# Substitutions in a minibinder against a Sediminicola luteus PrcB C-terminal domain-containing protein

Target sequence: MTACPSQKTVLNMQNDSTRPQLLTKLVCDQYGGPSDAQILIIEEESALKTFFTGVNKMRKPGIGIPNVDFSKEMIVVQCNGEKNGPAQVSLEVDEMNADEIILVQKERKTEAMGVTVMTQSFCVYKMPKTKRQIRFEKLP

Starting binder, 93 residues: NSPEERAQRRLQRRIRRYATYIFIFFEIQGVKPGVLETPEFKEIFEMFKKLAKYLKNKKYREKLIKSFRKRYEIETDPKVKEVIEKLIKILEQ

A model of the two together, with the target as the first chain:
Amino acid sequence: MTACPSQKTVLNMQNDSTRPQLLTKLVCDQYGGPSDAQILIIEEESALKTFFTGVNKMRKPGIGIPNVDFSKEMIVVQCNGEKNGPAQVSLEVDEMNADEIILVQKERKTEAMGVTVMTQSFCVYKMPKTKRQIRFEKLP
Amino acid sequence: NSPEERAQRRLQRRIRRYATYIFIFFEIQGVKPGVLETPEFKEIFEMFKKLAKYLKNKKYREKLIKSFRKRYEIETDPKVKEVIEKLIKILEQ
């Protein structure tokens, strides 16, 4: 019989210290995003301005467009589409290898559905510019 | 589906995540003199090392080693290659 004497030690090694983050969240909002769920890759200033023109169409005041150095950085936008109620979503790196970055969408479950406000949420992230293929998956 | 098998699957996910943190660290911080001596790098690397001690699945261990060798072959930075070699050595123990 082989005992695993360090199982409790392994379980207690839950280190939540600061971890490096490839994605930096710049702005999120519950309103103004596209009606269809989608992920946008933005690699130039004109595309970023176009996205925020749409976000700010019916908004006063408009959300400020983040400053991004597209020579070194790029933008990933998580658009959640039309939903009933607030969206609690985040985008995280699941894997990064030489050819790919795999991003995963995480949703936080909301409480019981007593709220019927329609939302079109989005979150804008920046990351270092990359030639890797960016893929998106949901966690199991 | 024993409790030990579930713990090993959780361990495998954590090992993969900490390996990913190492490569993200180099992507965002760059490779500059003294980078391996920073507290942040040391913390991530030591966590990988601690977790790898408990990895029992030999097939998964070999899969990780193969993945790191592929990364080594295409990596151009000598400090990153050094780190990859250390990750492989940890897994080969």

The site on this PrcB C-terminal domain-containing protein included a loop around Arg19, Pro20 and Leu22, a strand from Val93 to Asn97, and nearby Ala98 and Arg132. The starting binder met it mainly through helix 1, with help from helices 2 and 3. All structures and binding effects here were computed, not measured. Each candidate was built on and compared with the reference, meaning the best design so far.

## T20I/I44R

The binder's Thr20 in helix 1 rested against target Glu95, and its Ile44 in helix 2 against target Pro20. The predicted call on T20I/I44R was worse.

No reliable bound arrangement emerged. Isoleucine removed a hydroxyl beside an acidic residue, while arginine put charge at a nonpolar contact. Either could have hurt.

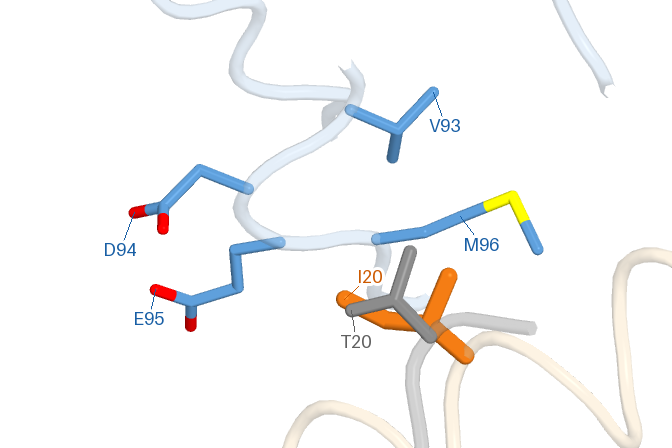
T20I near target Val93, Asp94, Glu95 and Met96, with the old side chain gray, the new one orange and target residues blue. These views use one predicted model apiece and draw its polar contacts as dashes; the text counts only contacts that most of the models share.

## E27V/I44L

Glu27 in binder helix 1 lay against target Leu22 and formed a salt bridge with Arg132, while binder Ile44 contacted target Pro20. Adding E27V/I44L was predicted to weaken binding.

The binder's placement became uncertain. Valine cannot pair with arginine, which offered a plausible explanation, although leucine's different branching may also have mattered.

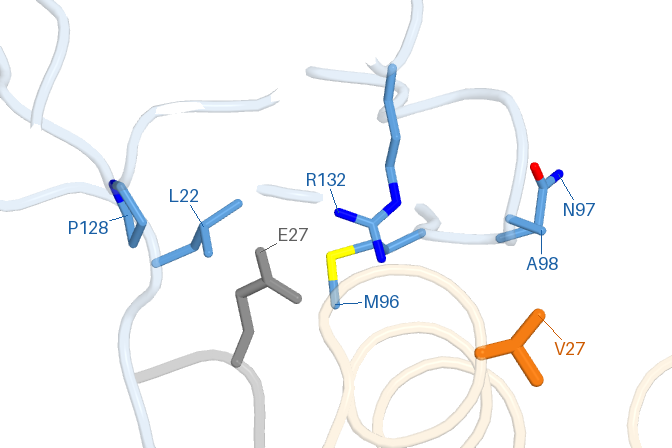
E27V laid onto the earlier design's pose, near target Leu22, Met96, Pro128 and Arg132.

## E4S/E27R

Glu4, early in binder helix 1, had no lasting target contact, whereas Glu27 paired with target Arg132. Following E4S/E27R, the binder was expected to bind more weakly.

This complex could not be modelled with confidence. I suspected repulsion between the new arginine and target Arg132, but E27R was not tested alone.

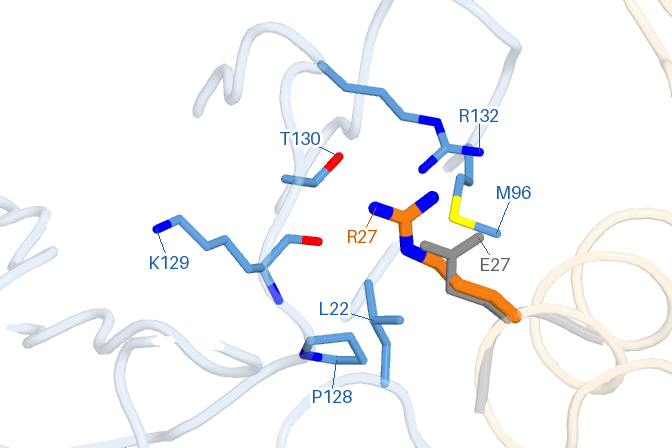
E27R laid onto the earlier design's pose, near target Leu22, Lys129 and Arg132.

## T20H/E43L/Y54H

Binder Thr20 contacted target Glu95. In binder helix 2, Glu43 grazed target Asn15 and Tyr54 made no consistent contact. My read on the prediction for T20H/E43L/Y54H was a probable loss in affinity.

There was no dependable pose to inspect. Like isoleucine earlier, histidine may have been too bulky at position 20, though both came with other substitutions.

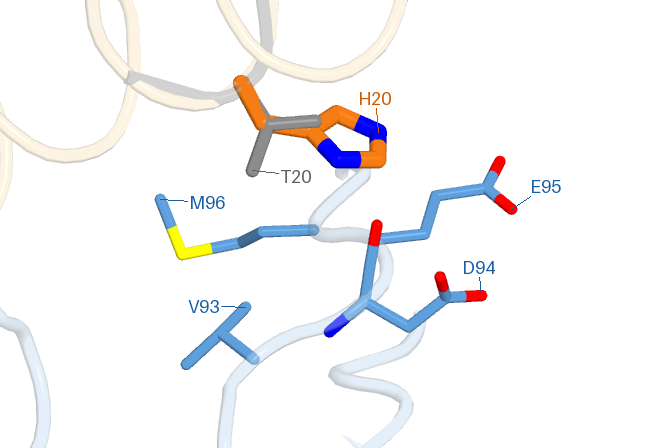
T20H laid onto the earlier design's pose, near target Val93, Asp94, Glu95 and Met96.

## E27Q

This candidate changed only binder Glu27, the partner of target Leu22 and Arg132. Predicted binding strength for E27Q seemed lower than for the reference.

The docking was again unresolved. Glutamine keeps roughly glutamate's shape without its charge, so the starting design probably depended on that salt bridge.

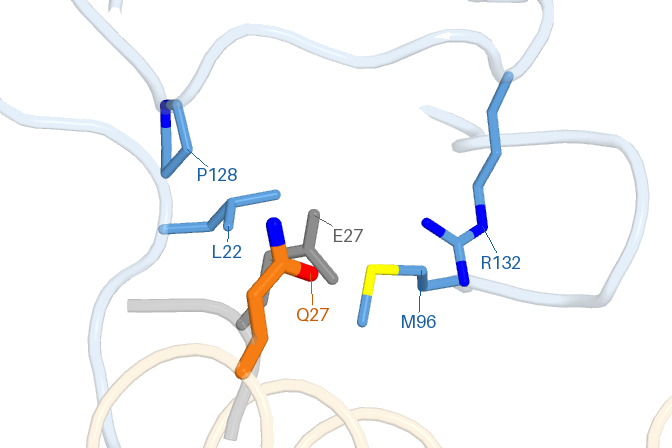
E27Q beside target Leu22, Met96, Pro128 and Arg132.

## R16L

Arg16 in binder helix 1 formed salt bridges with target Asp94 and Glu95. For R16L, the computed call was no real difference, so the reference stayed.

Leu16 leaned against Glu95. Exposed salt bridges compete with water and often contribute little, so packing may have been an adequate replacement.

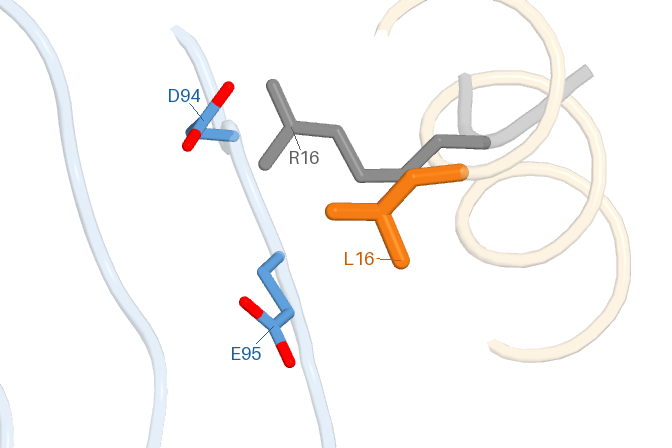
R16L beside target Asp94 and Glu95.

## I24F/Y54H/R71L

Ile24 in binder helix 1 nestled among target Pro20, Gln21, Leu22 and Val93. Binder Tyr54 had no stable contact, and Arg71 in helix 3 hydrogen-bonded to the backbone of target Met96. Adding I24F/Y54H/R71L was expected to loosen binding.

No convincing pose resulted. A rigid ring could have crowded the space around Ile24, but the substitutions' effects could not be separated here.

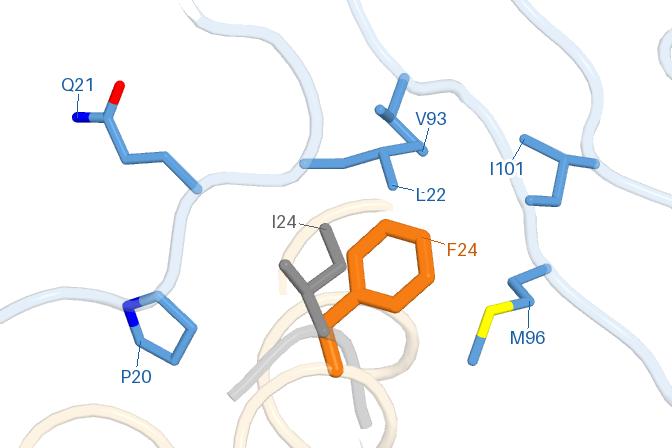
I24F among target Pro20, Gln21, Leu22, Val93 and Met96.

## F25Y

Phe25 in binder helix 1 lay against target Pro20. Following F25Y, the binder was predicted to bind more strongly, and this became the reference.

Tyr25 only brushed Pro20, while binder Tyr18 gained packing against target Arg19. The added hydroxyl had no identified partner, so the benefit may have come indirectly, through the neighboring contact.

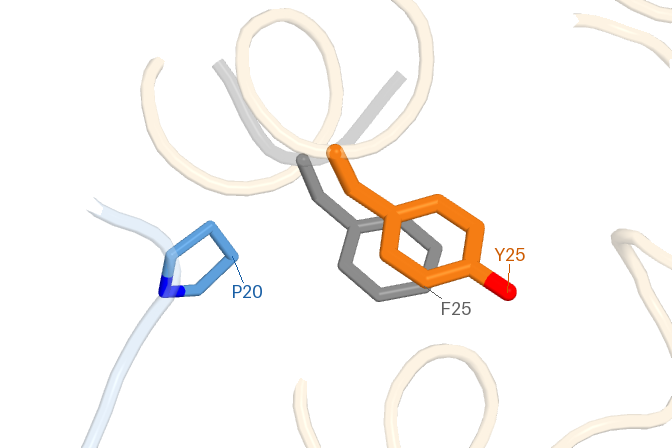
F25Y beside target Pro20.

## Y21N/I24F/K86E

Tyr21 in binder helix 1 covered target Arg19 and Pro20, and Ile24 now reached target Met96 as well as its earlier neighbors. Lys86 in binder helix 4 had no regular partner. I read the prediction for Y21N/I24F/K86E as a large loss in affinity.

The binder had no trustworthy placement. Shrinking Tyr21 while enlarging Ile24 probably spoiled the fit around target Pro20.

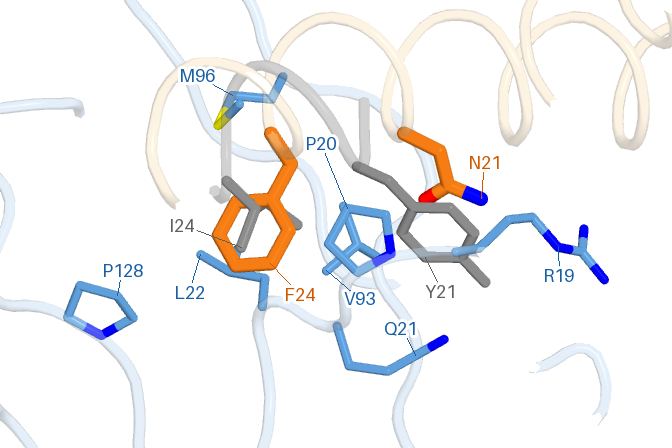
I24F and Y21N near target Arg19, Pro20, Leu22 and Val93.

## E27Q/I28K

Binder Glu27 still contacted target Leu22 and Arg132, and its neighbor Ile28 sat against target Pro20 and Gln21. Modelled binding strength for E27Q/I28K was higher than for the reference, and both substitutions were kept.

Lys28 hydrogen-bonded to the backbone of target Gln21, while Gln27 lightly touched Leu22, Met96 and Pro128. Binder Thr20 gained a hydrogen bond to the Met96 backbone, and binder Lys70 met Ala98. Packing of binder Ile24 on Val93 and binder Arg71 on Asn97 was lost.

E27Q alone had been unfavorable, so context mattered. The new backbone bonds may have made the salt bridge dispensable, and Tyr25 was also now present.

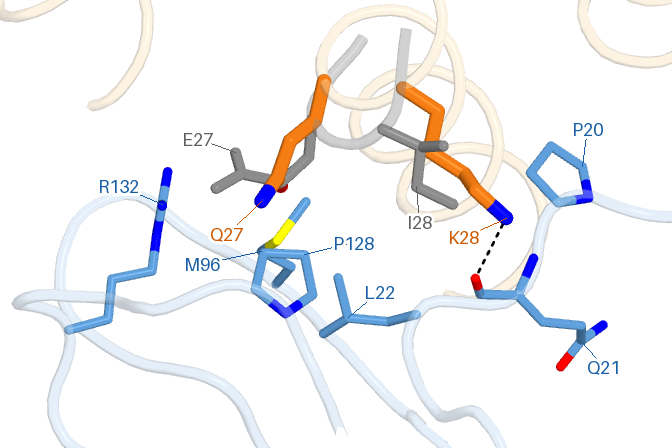
E27Q and I28K near target Pro20, Gln21, Leu22 and Arg132.

## G30A/M47E/R71L

Gly30 in binder helix 1 had no persistent contact, and Met47 in helix 2 skimmed target Met13 and Gln14. Binder Arg71 bonded to the target's Met96 backbone but sat near the similarly charged Arg132. The predicted call on G30A/M47E/R71L was far better, making it the reference.

The binder shifted, bringing its Phe23 against target Met96, Asn97 and Ala98. Ala30 grazed target Lys72, Leu71 grazed Ala98 and Arg132, and Glu47 had no steady partner. Binder Arg16 and Glu43 lost salt bridges to Asp94 and Arg19, respectively, and binder Ile44 left Arg19.

Relieved repulsion and alanine's preference for helices were both plausible causes. Neither was isolated, and R71L had earlier appeared in a losing candidate alongside I24F.

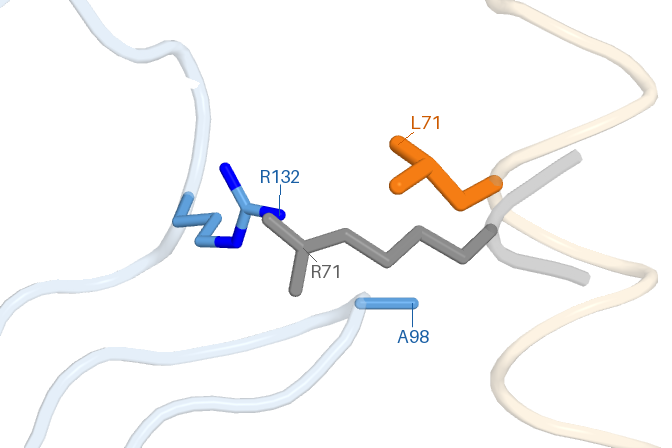
R71L near target Ala98 and Arg132, with the old binder laid onto the new pose.

## I24F

In this reference, binder Ile24 fitted against target Pro20, Leu22 and Val93. Adding I24F alone was predicted to make binding far weaker.

Phe24 touched Pro20, Gln21 and Leu22 but no longer Val93, and the binder moved. The ring was probably the wrong size or shape for this hydrophobic spot, consistent with both earlier candidates carrying it.

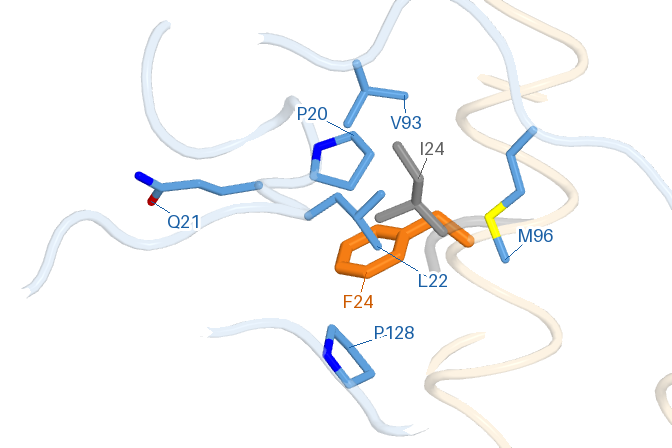
I24F beside target Pro20, Gln21, Leu22 and Val93.

## F26L/K32N

Neither Phe26 in binder helix 1 nor Lys32 in the following loop kept contact with the target. Following F26L/K32N, the binder was computed to bind more strongly, and the pair was carried forward.

The new residues also made no steady contact, but the pose changed. Binder Arg14 and Arg17 formed salt bridges with target Asp16, and binder Tyr18 hydrogen-bonded to the backbone of target Ser17. The effect was presumably indirect, and the contacts did not reveal which substitution caused it.

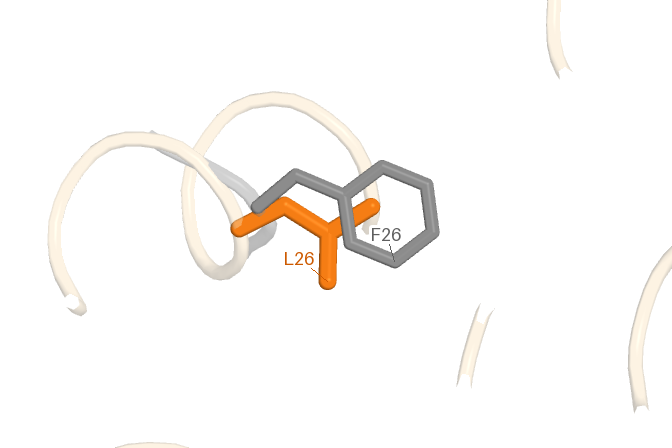
F26L, with no target residue close enough to be drawn.

## Y25E/Y54V/K70H

Binder Tyr25 rested on target Pro20, and Tyr54 remained without a partner. Lys70 in binder helix 3 lay against target Ala98 and Asp99, forming a salt bridge with the latter. My read on the prediction for Y25E/Y54V/K70H was no real change in affinity, and it was not adopted.

Glu25 still met Pro20, Val54 stayed uninvolved, and His70 kept the Ala98 contact while hydrogen-bonding to Asp99. In a shifted pose, binder Ile44 gained Pro20, but Arg14 lost its bridge to Asp16 and Tyr18 its bonds to Ser17. These exchanges may have balanced out.

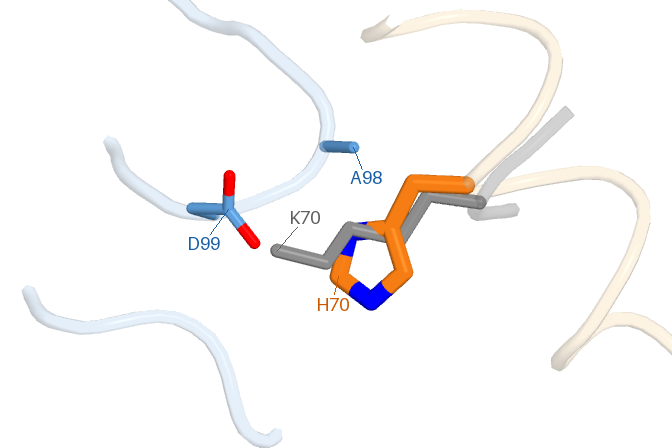
K70H beside target Ala98 and Asp99.

## R10Y/Q27H

Arg10 in binder helix 1 had no lasting contact. Binder Gln27 now packed against target Leu22, Met96 and Pro128, and hydrogen-bonded to Arg132 and the Lys129 backbone. Predicted binding strength for R10Y/Q27H seemed level with the reference, which was retained.

Tyr10 found no partner. His27 kept those hydrogen bonds, added one to the Pro128 backbone, and traded Leu22 for Thr130. Binder Ile24 gained Met96, Tyr18 switched its bonding from Ser17 to Asp16, and Arg17 lost its Asp16 bridge. Histidine apparently could fill glutamine's polar role.

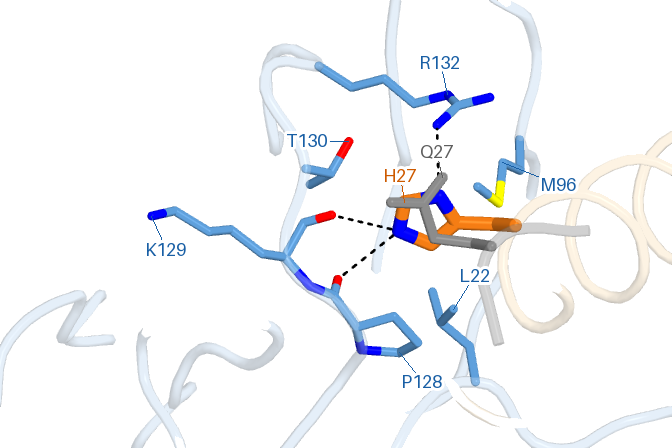
Q27H near target Met96, Pro128, Lys129, Thr130 and Arg132.

## R16M/A30D

Binder Arg16 now simply packed against target Glu95, and Ala30 lightly touched target Lys72. The computed call on R16M/A30D was worse.

Both replacements kept those contacts. Binder Ile44 gained target Thr18, but the Asp16 salt bridges and the Ser17 backbone bond disappeared. Since leucine had been tolerated at position 16, I suspected aspartate, a poor helix former, although this remained an inference.

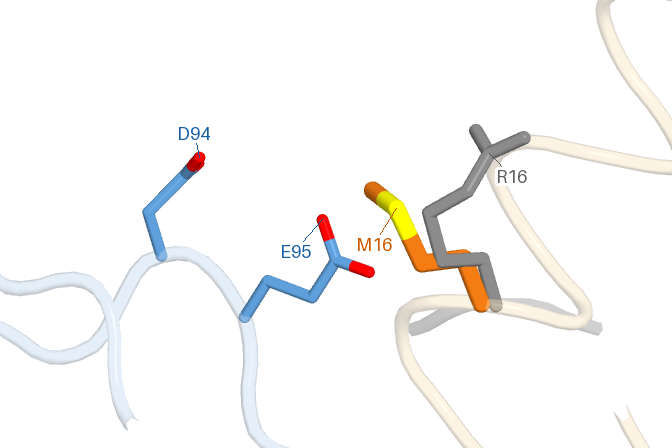
R16M beside target Asp94 and Glu95.

## The final design and what the target wants

The best design combined F25Y, F26L, E27Q, I28K, G30A, K32N, M47E and R71L. It was predicted to bind far better than the start, with a confidently modelled interface.

Final sequence: NSPEERAQRRLQRRIRRYATYIFIYLQKQAVNPGVLETPEFKEIFEEFKKLAKYLKNKKYREKLIKSFRKLYEIETDPKVKEVIEKLIKILEQ

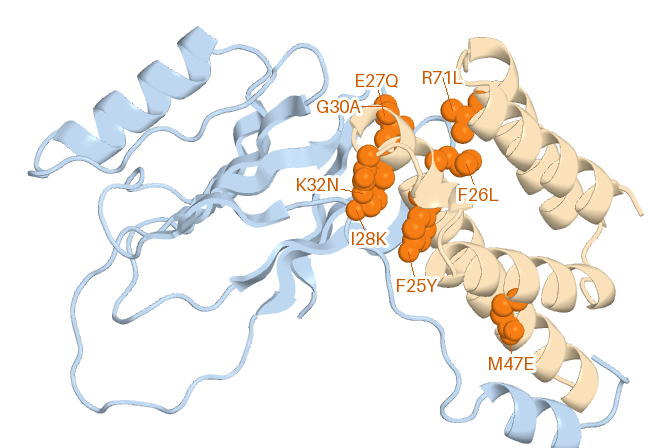
The whole final complex, with the target pale blue, the binder pale orange and side chains that differ from the start as orange spheres.

The predictions favored a helix bridging the target's Pro20 loop and Met96 strand. The clearest preference was for compact, branched isoleucine over phenylalanine at binder position 24, facing target Pro20, Leu22 and Val93. Aromatic Tyr21 and Phe23 flanked it, covering Arg19 and Pro20 on one side and Met96 through Ala98 on the other. Tyrosine beat phenylalanine at position 25, though glutamate was later tolerated in combination.

Around that core, the favored designs offered polar groups to the target's backbone: Thr20 to Met96, Gln27 to Lys129, Lys28 to Gln21 and Ser67 to Ala98. Position 27 suited a partner for target Arg132, initially glutamate and, once the surroundings had changed, glutamine or histidine. Binder Arg14, Arg17 and Lys70 met target Asp16 and Asp99, but individual salt bridges at these edges appeared replaceable.

The predictions argued most firmly against phenylalanine at position 24. With less certainty, because the substitutions came in groups, they also disfavored enlarging Thr20, shrinking Tyr21, placing aspartate at position 30, and bringing positive charge near target Arg132.